The target was a glycosyltransferase family 2 protein from Lactobacillaceae, possibly a single domain of it, and the binder was a nanobody.

Target sequence: MATSKLTIVVPAYNEEEVLTSSVQKLLAVEDQIAAQTVLGQRADILIVDEGSMDHTWDIIEKLHAMNSRVRGLRFSRNFGHQSALIAGMSEAVKTADMIVTIDADLQDDPDKIGDMVDAYADGADIVYGVRNNRETDSWFKRTPAQGYY

Starting nanobody: QVQLVESGGGLVQTGGSLRLSCAASGRTSNIFLMGWFRQAPGKEREFVSSITWNGGRTFYANSVKGRFTISRDNAKNTVYLQMNSLKAEDTAVYYCAALYPLTLNTALRIFSAYWGQGTQVTVSS

The predicted pose of the binder on its target:
Amino acid sequence: MATSKLTIVVPAYNEEEVLTSSVQKLLAVEDQIAAQTVLGQRADILIVDEGSMDHTWDIIEKLHAMNSRVRGLRFSRNFGHQSALIAGMSEAVKTADMIVTIDADLQDDPDKIGDMVDAYADGADIVYGVRNNRETDSWFKRTPAQGYY
Amino acid sequence: QVQLVESGGGLVQTGGSLRLSCAASGRTSNIFLMGWFRQAPGKEREFVSSITWNGGRTFYANSVKGRFTISRDNAKNTVYLQMNSLKAEDTAVYYCAALYPLTLNTALRIFSAYWGQGTQVTVSS
């Protein structure tokens, strides 16, 4: 029987310094959601490596080896933040009923994810917030992602 | 709630064309992204194409680029997939999907995913 699934999509470009701590925080947030709803019980994290030149992908591989709930997509080069985000969302939608996007540096408060999921489960249609716009490059790249875990 | 209804599938010969439609109804304001996925028997569902509702940016899987064109009609809340130069490997059930944001005006974005019931496309030689 299919159950509801939450996926947190995290675009990352040259985030070797913060990625491990950010993912550990997001896993803890998913654990809190799982204690309150079935939605979090299958929750995972999909990190989209935007073609990093540092050790970001190596870190993603290690995180996956430590916890299968952490998955990754890797681009061969940087095609822009919006393209990476759309690719991650397109992969996540195959199995997730709810998709959360958050930048790897967690400048947005990840503890708000639980509040928003609870509000949605209680029947709220739209949750209040202030969006920071991010500039994006052109269209999603034509070459498939290299590296998936 | 958002409801999606696909249409336009059918049987077509290799090299032929089909146009799929996906009509969205219900709470359709603020849809962020709509797209097409397909699933052949015994295979995993795969991405085909998507389009952002604002700005109309399009995305394509490599296997369909140059042959398929996604477009939208804002007045009808409908997206279309024009499939040209069809090949046997394009045979699949085609599903429309939509991402509807639950948050507005925030960098932390949460989306609900909605799916249609699918339409069969069969390409015969």
């Amino acid at each position: 029987m299919a159950t509801s699934k939450l996926t947190i999509v995290v675009p990352a470009y040259n985030e070797e310094e913060v990625l491990t701590s950010s993912v550990q925080k997001l896993l803890a947030v998913e654990d809190q959601i799982a204690a309150q709803t079935v939605l979090g019980q299958r929750a995972d994290i999909l990190i989209v490596d935007e073609g990093s030149m540092d050790h970001t992908w190596d870190i993603i591989e290690k995180l996956h080896a430590m916890n299968s709930r952490v998955r990754g997509l890797r681009f061969s080069r940087n095609f822009g933040h919006q393209s990476a985000l759309i690719a991650g969302m397109s992969e996540a939608v195959k199995t997730a009923d709810m998709i959360v996007t958050i930048d790897a540096d967690l400048q947005d408060d990840p503890d708000k994810i639980g509040d928003m999921v609870d509000a949605y489960a209680d029947g709220a249609d739209i949750v209040y917030g202030v969006r920071n716009n991010r500039e994006t490059d052109s269209w999603f790249k034509r070459t498939p992602a290299q590296g998936y875990y | 709630q958002v409801q999606l209804v696909e249409s336009g599938g059918g049987l077509v010969q290799t090299g032929g064309s089909l146009r799929l439609s996906c009509a969205a109804s219900g709470r359709t304001s603020n849809i962020f992204l709509m797209g097409w996925f397909r699933q052949a028997p015994g295979k995993e569902r795969e991405f085909v194409s998507s389009i952002t509702w604002n700005g109309g940016r399009t995305f394509y899987a490599n296997s369909v680029k140059g042959r398929f064109t996604i477009s939208r009609d804002n007045a009808k809340n409908t997206v279309y997939l024009q499939m040209n130069s069809l090949k046997a490997e394009d045979t699949a059930v085609y599903y429309c999907a939509a991402l509807y944001p639950l948050t507005l005006n925030t960098a932390l974005r949460i989306f609900s995913a909605y799916w249609g019931q699918g339409t069969q496309v069969t390409v015969s030689s």

The site included a target helix bearing I86, M89, S90 and V93, a strand from M98 to I102, and helical residues I113, M116 and Y120. The nanobody's CDR3 loop ran along the strand and reached target residues 126 to 131, while its other loops and framework met the first helix. Numbering is sequential along each chain, not by an antibody scheme.

All structures and effects on binding were computed, not measured. Each candidate was built on and compared with the baseline, the best design up to that point.

## Positions 50, 59, 108 and 111

The first candidate changed S to F at position 50, F to G at 59, L to S at 108 and F to V at 111. On the target, S50 had grazed I86 and S90, F59 had met I86 and W139, L108 had lain against I102, K112, I113 and M116, and F111 against M89. Predicted binding was much weaker, with no reliable pose. Lost hydrophobic bulk was a plausible cause.

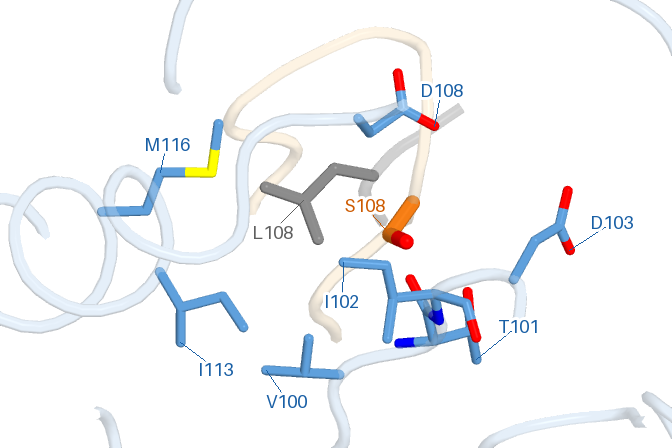
L to S at position 108 near target I102, I113 and M116, with the old side chain gray, the new orange and the target blue. Each close-up shows one of several predicted models, with close polar atoms joined by dashes; the text follows the consensus of the predictions, so the two can differ.

## Position 110

The substitution was I to Q at position 110, which had nestled against target M98, V100 and M116. Predicted binding became far weaker, and no dependable pose emerged. A polar amide probably suited this greasy patch poorly.

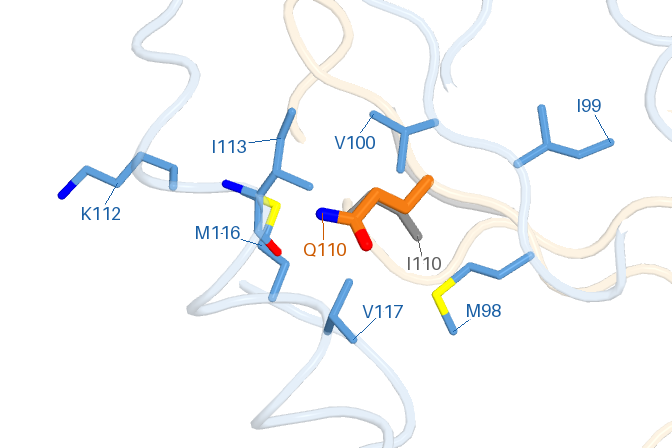
I to Q at position 110, with target M98, V100 and M116.

## Position 106

Next came T to V at position 106, previously against target G129 and V130. Predicted binding was essentially unchanged, and the baseline stayed. Valine made no lasting contact, suggesting that threonine's had mattered little.

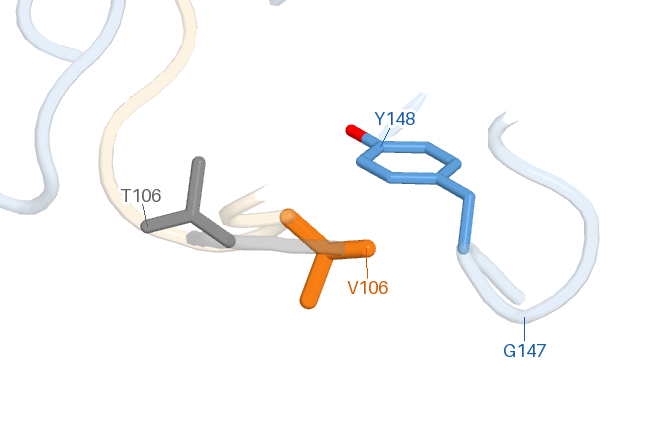
T to V at position 106, with target G147 and Y148.

## Positions 57 and 109

This candidate paired R to Q at position 57 with R to L at 109. R57 had brushed target Q82, T136 and D137; R109 had a backbone hydrogen bond to target T101 and sat near the like-charged R131. Predicted binding was weaker. Leucine kept the bond and removed the charge clash, so the contacts did not explain the decline.

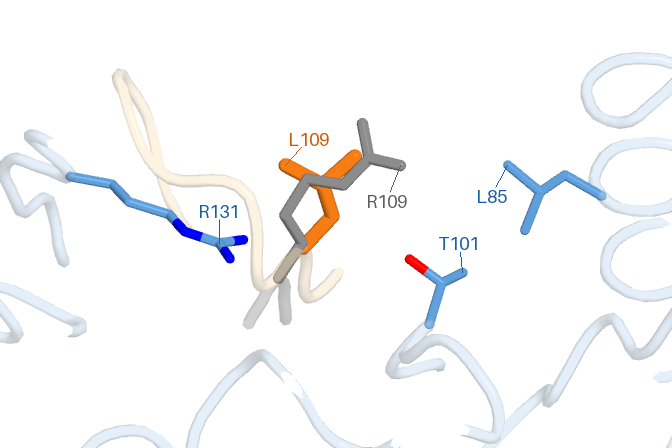
R to L at position 109, with target L85, T101 and R131.

## Positions 58 and 105

T to W at position 58, which had no stable contact, accompanied N to L at 105, whose backbone had bonded to target V130 and R131. The pair gave weaker predicted binding. Tryptophan reached target W139, but leucine lost V130; neither effect was isolated.

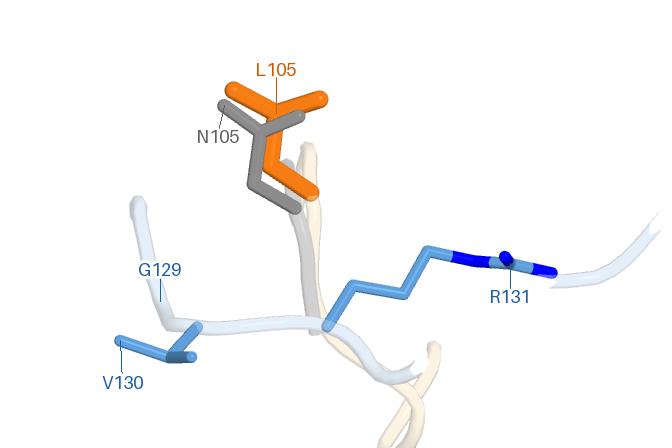
N to L at position 105, with target G129, V130 and R131.

## Positions 32, 56, 58 and 102

The substitutions were F to A at position 32, G to A at 56, T to S at 58 and L to E at 102. F32 had covered target I86 and M89, L102 had met target Y120 and V127, and the others had no regular partners. Predicted binding was much weaker, without a trustworthy pose. Losing nonpolar surface at 32 or 102 may have contributed.

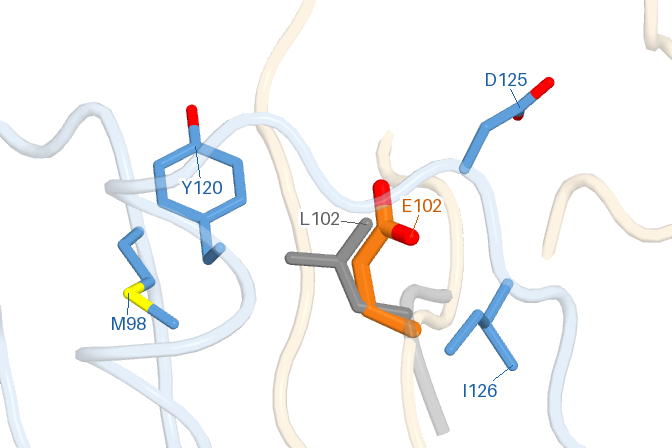
L to E at position 102, with target M98, Y120 and I126.

## Positions 58, 107, 110 and 111

This candidate combined T to I at position 58, A to Y at 107, I to M at 110 and F to I at 111. T58 had lacked a partner, A107 had skimmed target T101, D108 and residues 130 to 132, and I110 and F111 had lain along the target strand. Far weaker binding was predicted, with no convincing pose. All the new residues were largely nonpolar, so shape may have been the problem.

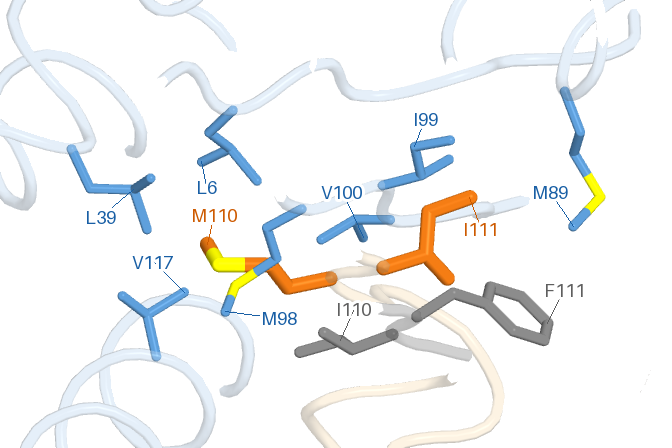
F to I at position 111 and I to M at 110, with target M89, M98, I99 and V100.

## Positions 57 and 107

R to S at position 57 came with A to T at 107; both old residues had touched the target only lightly. Predicted binding was stronger, and this became the baseline. Serine had no consistent contact and threonine merely grazed target D108, leaving the gain unexplained.

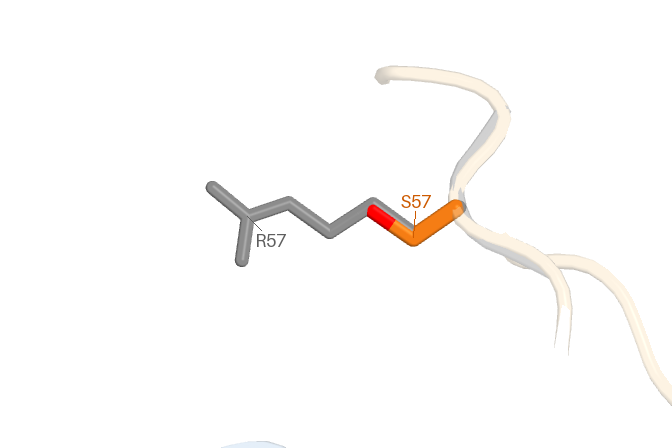
R to S at position 57, with no target residue near enough to draw.

## Position 108

The substitution was L to I at position 108, which in this baseline rested on target K112 and I113. Stronger binding was predicted, and isoleucine was carried forward. It contacted target I102, D108, I113 and M116, so branching nearer the backbone probably fitted this hollow better.

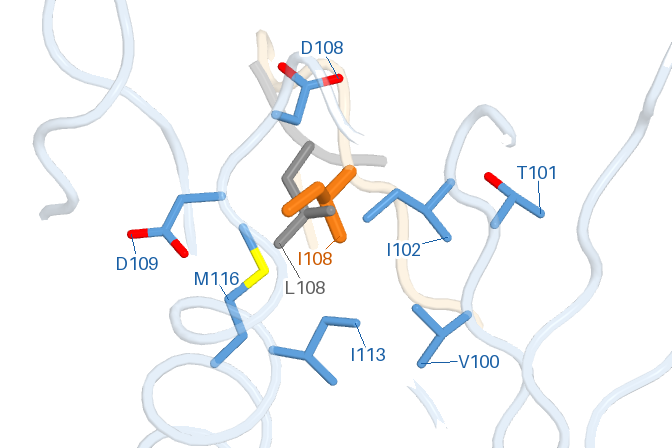
L to I at position 108, with target I102, D108, I113 and M116.

## Position 30

N to R at position 30 altered a CDR1 residue with no steady partner. Predicted binding held level, and the baseline stood. Arginine reached target I126, apparently to little benefit.

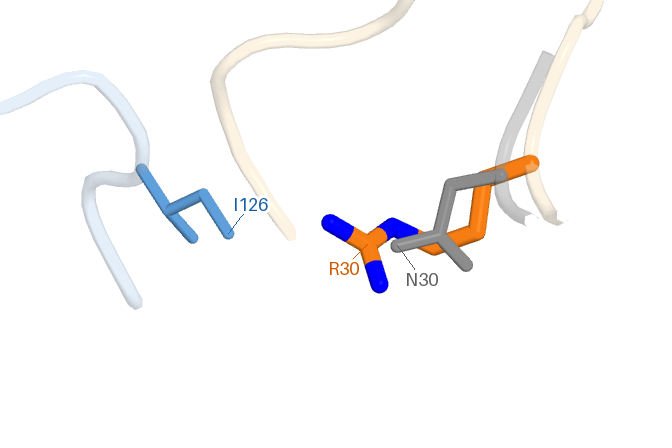
N to R at position 30, with target I126.

## Position 113

A to V at position 113 enlarged a residue that touched target D97 and bonded to its backbone. Predicted binding hardly moved, and alanine stayed. Valine kept the bond and added target V93 and I99, suggesting room for a larger group but no need for one.

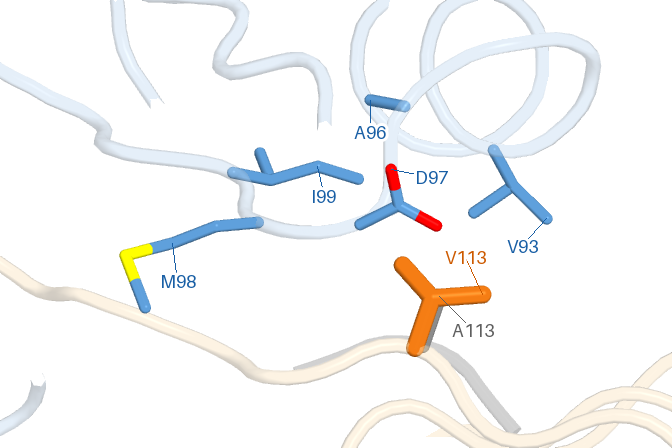
A to V at position 113, with target V93, D97 and I99.

## Positions 33, 99, 102 and 105

This candidate changed L to I at position 33, L to N at 99, L to Q at 102 and N to D at 105. On the target, L33 had touched I86; L99, M89, V93 and I99; L102, Y120 and V127; and N105, faintly, G129. Predicted binding was much weaker. The pose moved, N99 retained only target V93, and Q102 left target Y120. Polar groups at nonpolar contacts were a likely cause.

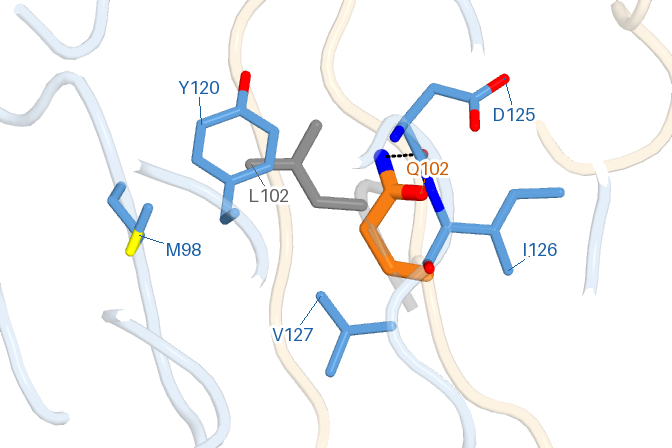
L to Q at position 102, with target Y120 and V127.

## Position 111

F to V at position 111 was tested alone. Phenylalanine had pressed on target M89 and bonded to the I99 backbone. The result was weaker predicted binding. Valine kept the bond and touched target I99 but lost M89, probably being too short to reach it.

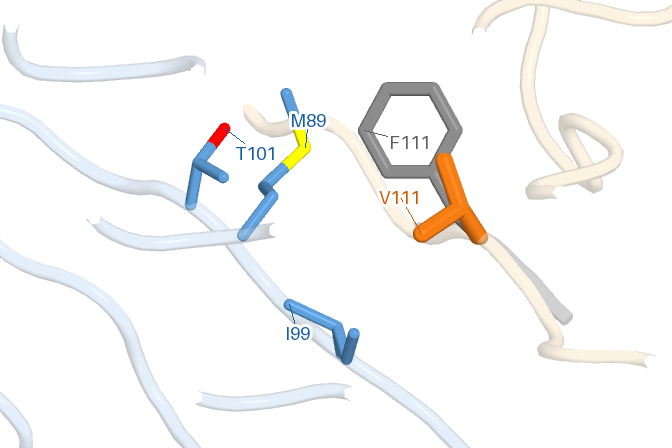
F to V at position 111, with target M89, I99 and T101.

## Positions 33, 104, 109 and 111

The substitutions were L to A at position 33, L to F at 104, R to Y at 109 and F to R at 111. L33 had met target I86, L104 target residues 126 to 129, R109 the target T101 backbone, and F111 target M89. Predicted binding was far weaker, and no credible pose formed. A charge beside M89 was one suspect among several.

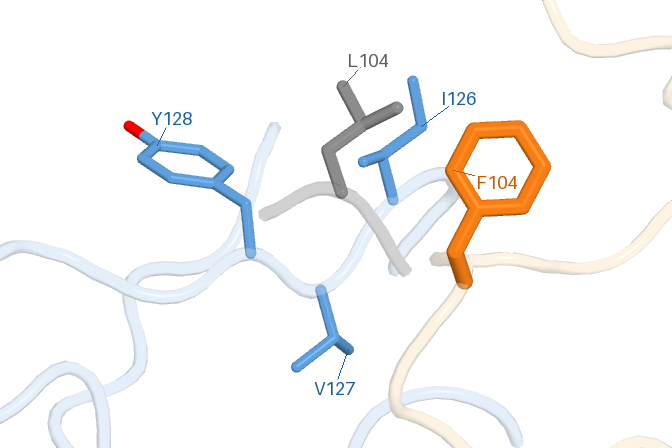
L to F at position 104, with target I126, V127 and Y128.

## Positions 99 and 104

L to A at position 99 joined L to G at 104. L99 had contacted target M89, V93 and I99; L104 had lain on target I126 and Y128, bonding to the V127 and G129 backbone. Much weaker binding was predicted. The pose shifted and both replacements made only glancing contact. Alanine may have left a gap against the helix, though its effect was not isolated.

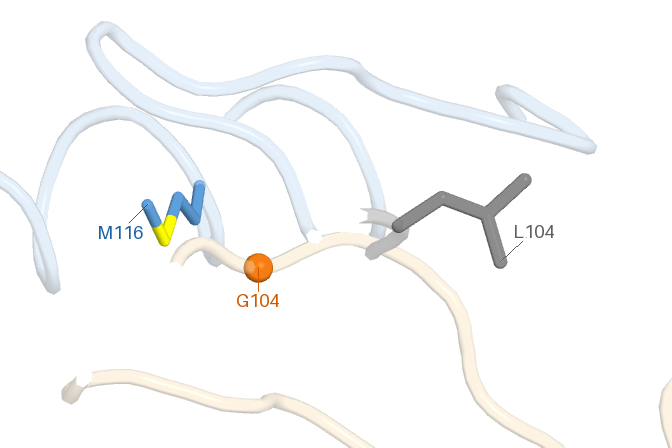
L to G at position 104, with target M116.

## Position 100

Y to V at position 100 replaced a ring that just brushed target I126. Predicted binding stayed about the same, as did the baseline. The pose moved, and binder T103 gained target Y120, while L102 and L104 lost their backbone bonds to target V127 and G129. Those bonds therefore seemed dispensable.

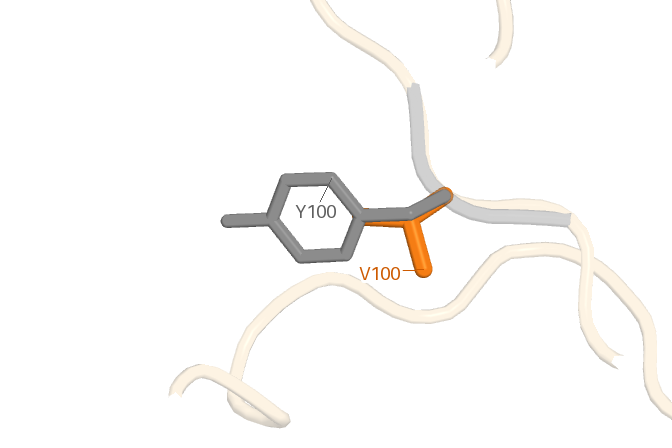
Y to V at position 100, with no target residue close enough to show.

## Positions 32, 101, 104 and 109

This candidate made F to Y at position 32, P to Q at 101, L to D at 104 and R to M at 109. F32 had touched target I86 and M89, P101 had grazed target I126, L104 had held target residues 126 to 129, and R109 had bonded to target T101. Predicted binding was stronger, making this the baseline. In a shifted pose, Y32 kept target M89, M109 kept the backbone bond, and Q101 and D104 had no lasting contact. Binder T103 gained target Y120, and R45 a hydrogen bond to target K94. CDR3 may have settled more favorably, but no single substitution could be credited.

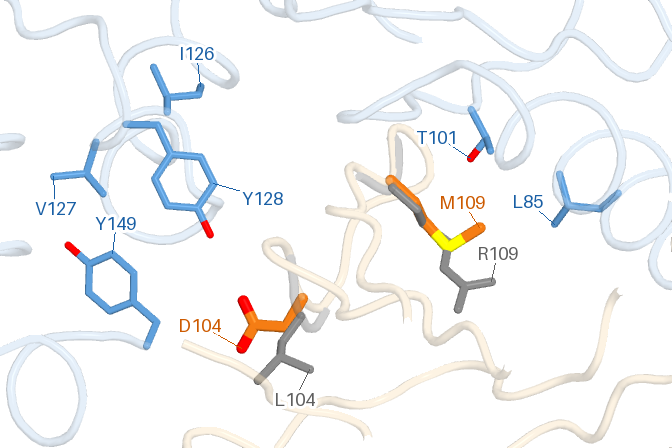
L to D at position 104 and R to M at 109, with target L85, T101, I126 and Y128.

## The resulting design

That last candidate was the best overall, with a confidently modelled interface and much stronger predicted binding than the start. It carried Y32, S57, Q101, D104, T107, I108 and M109.

Final nanobody: QVQLVESGGGLVQTGGSLRLSCAASGRTSNIYLMGWFRQAPGKEREFVSSITWNGGSTFYANSVKGRFTISRDNAKNTVYLQMNSLKAEDTAVYYCAALYQLTDNTTIMIFSAYWGQGTQVTVSS

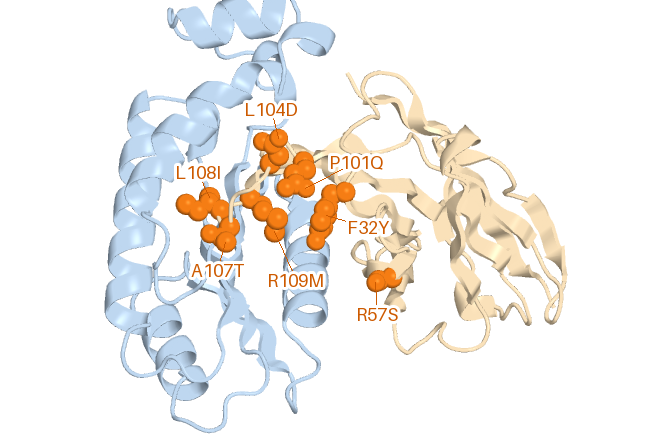
The final complex, with the target pale blue, the binder pale orange and the changed side chains as orange spheres.

The predictions favored a CDR3 whose backbone at 109, 111 and 113 paired with target T101, I99 and D97, anchored by well-fitting hydrophobic side chains. The clearest preferences were isoleucine at 108 against target I102, I113 and M116, isoleucine at 110 against target M98, V100 and M116, and phenylalanine at 111 against target M89.

Less directly, they favored keeping leucine at 99 and 102, and the binder's Y32, L33, F37, F47, F59 and W115 along the target's first helix. Contact with target residues 126 to 131 appeared optional, and extra contacts from positions 30 and 113 brought no predicted gain. The changes to avoid were a polar residue at 110, a smaller one at 111 and, on combined evidence only, small or polar replacements for the leucines at 99 and 102.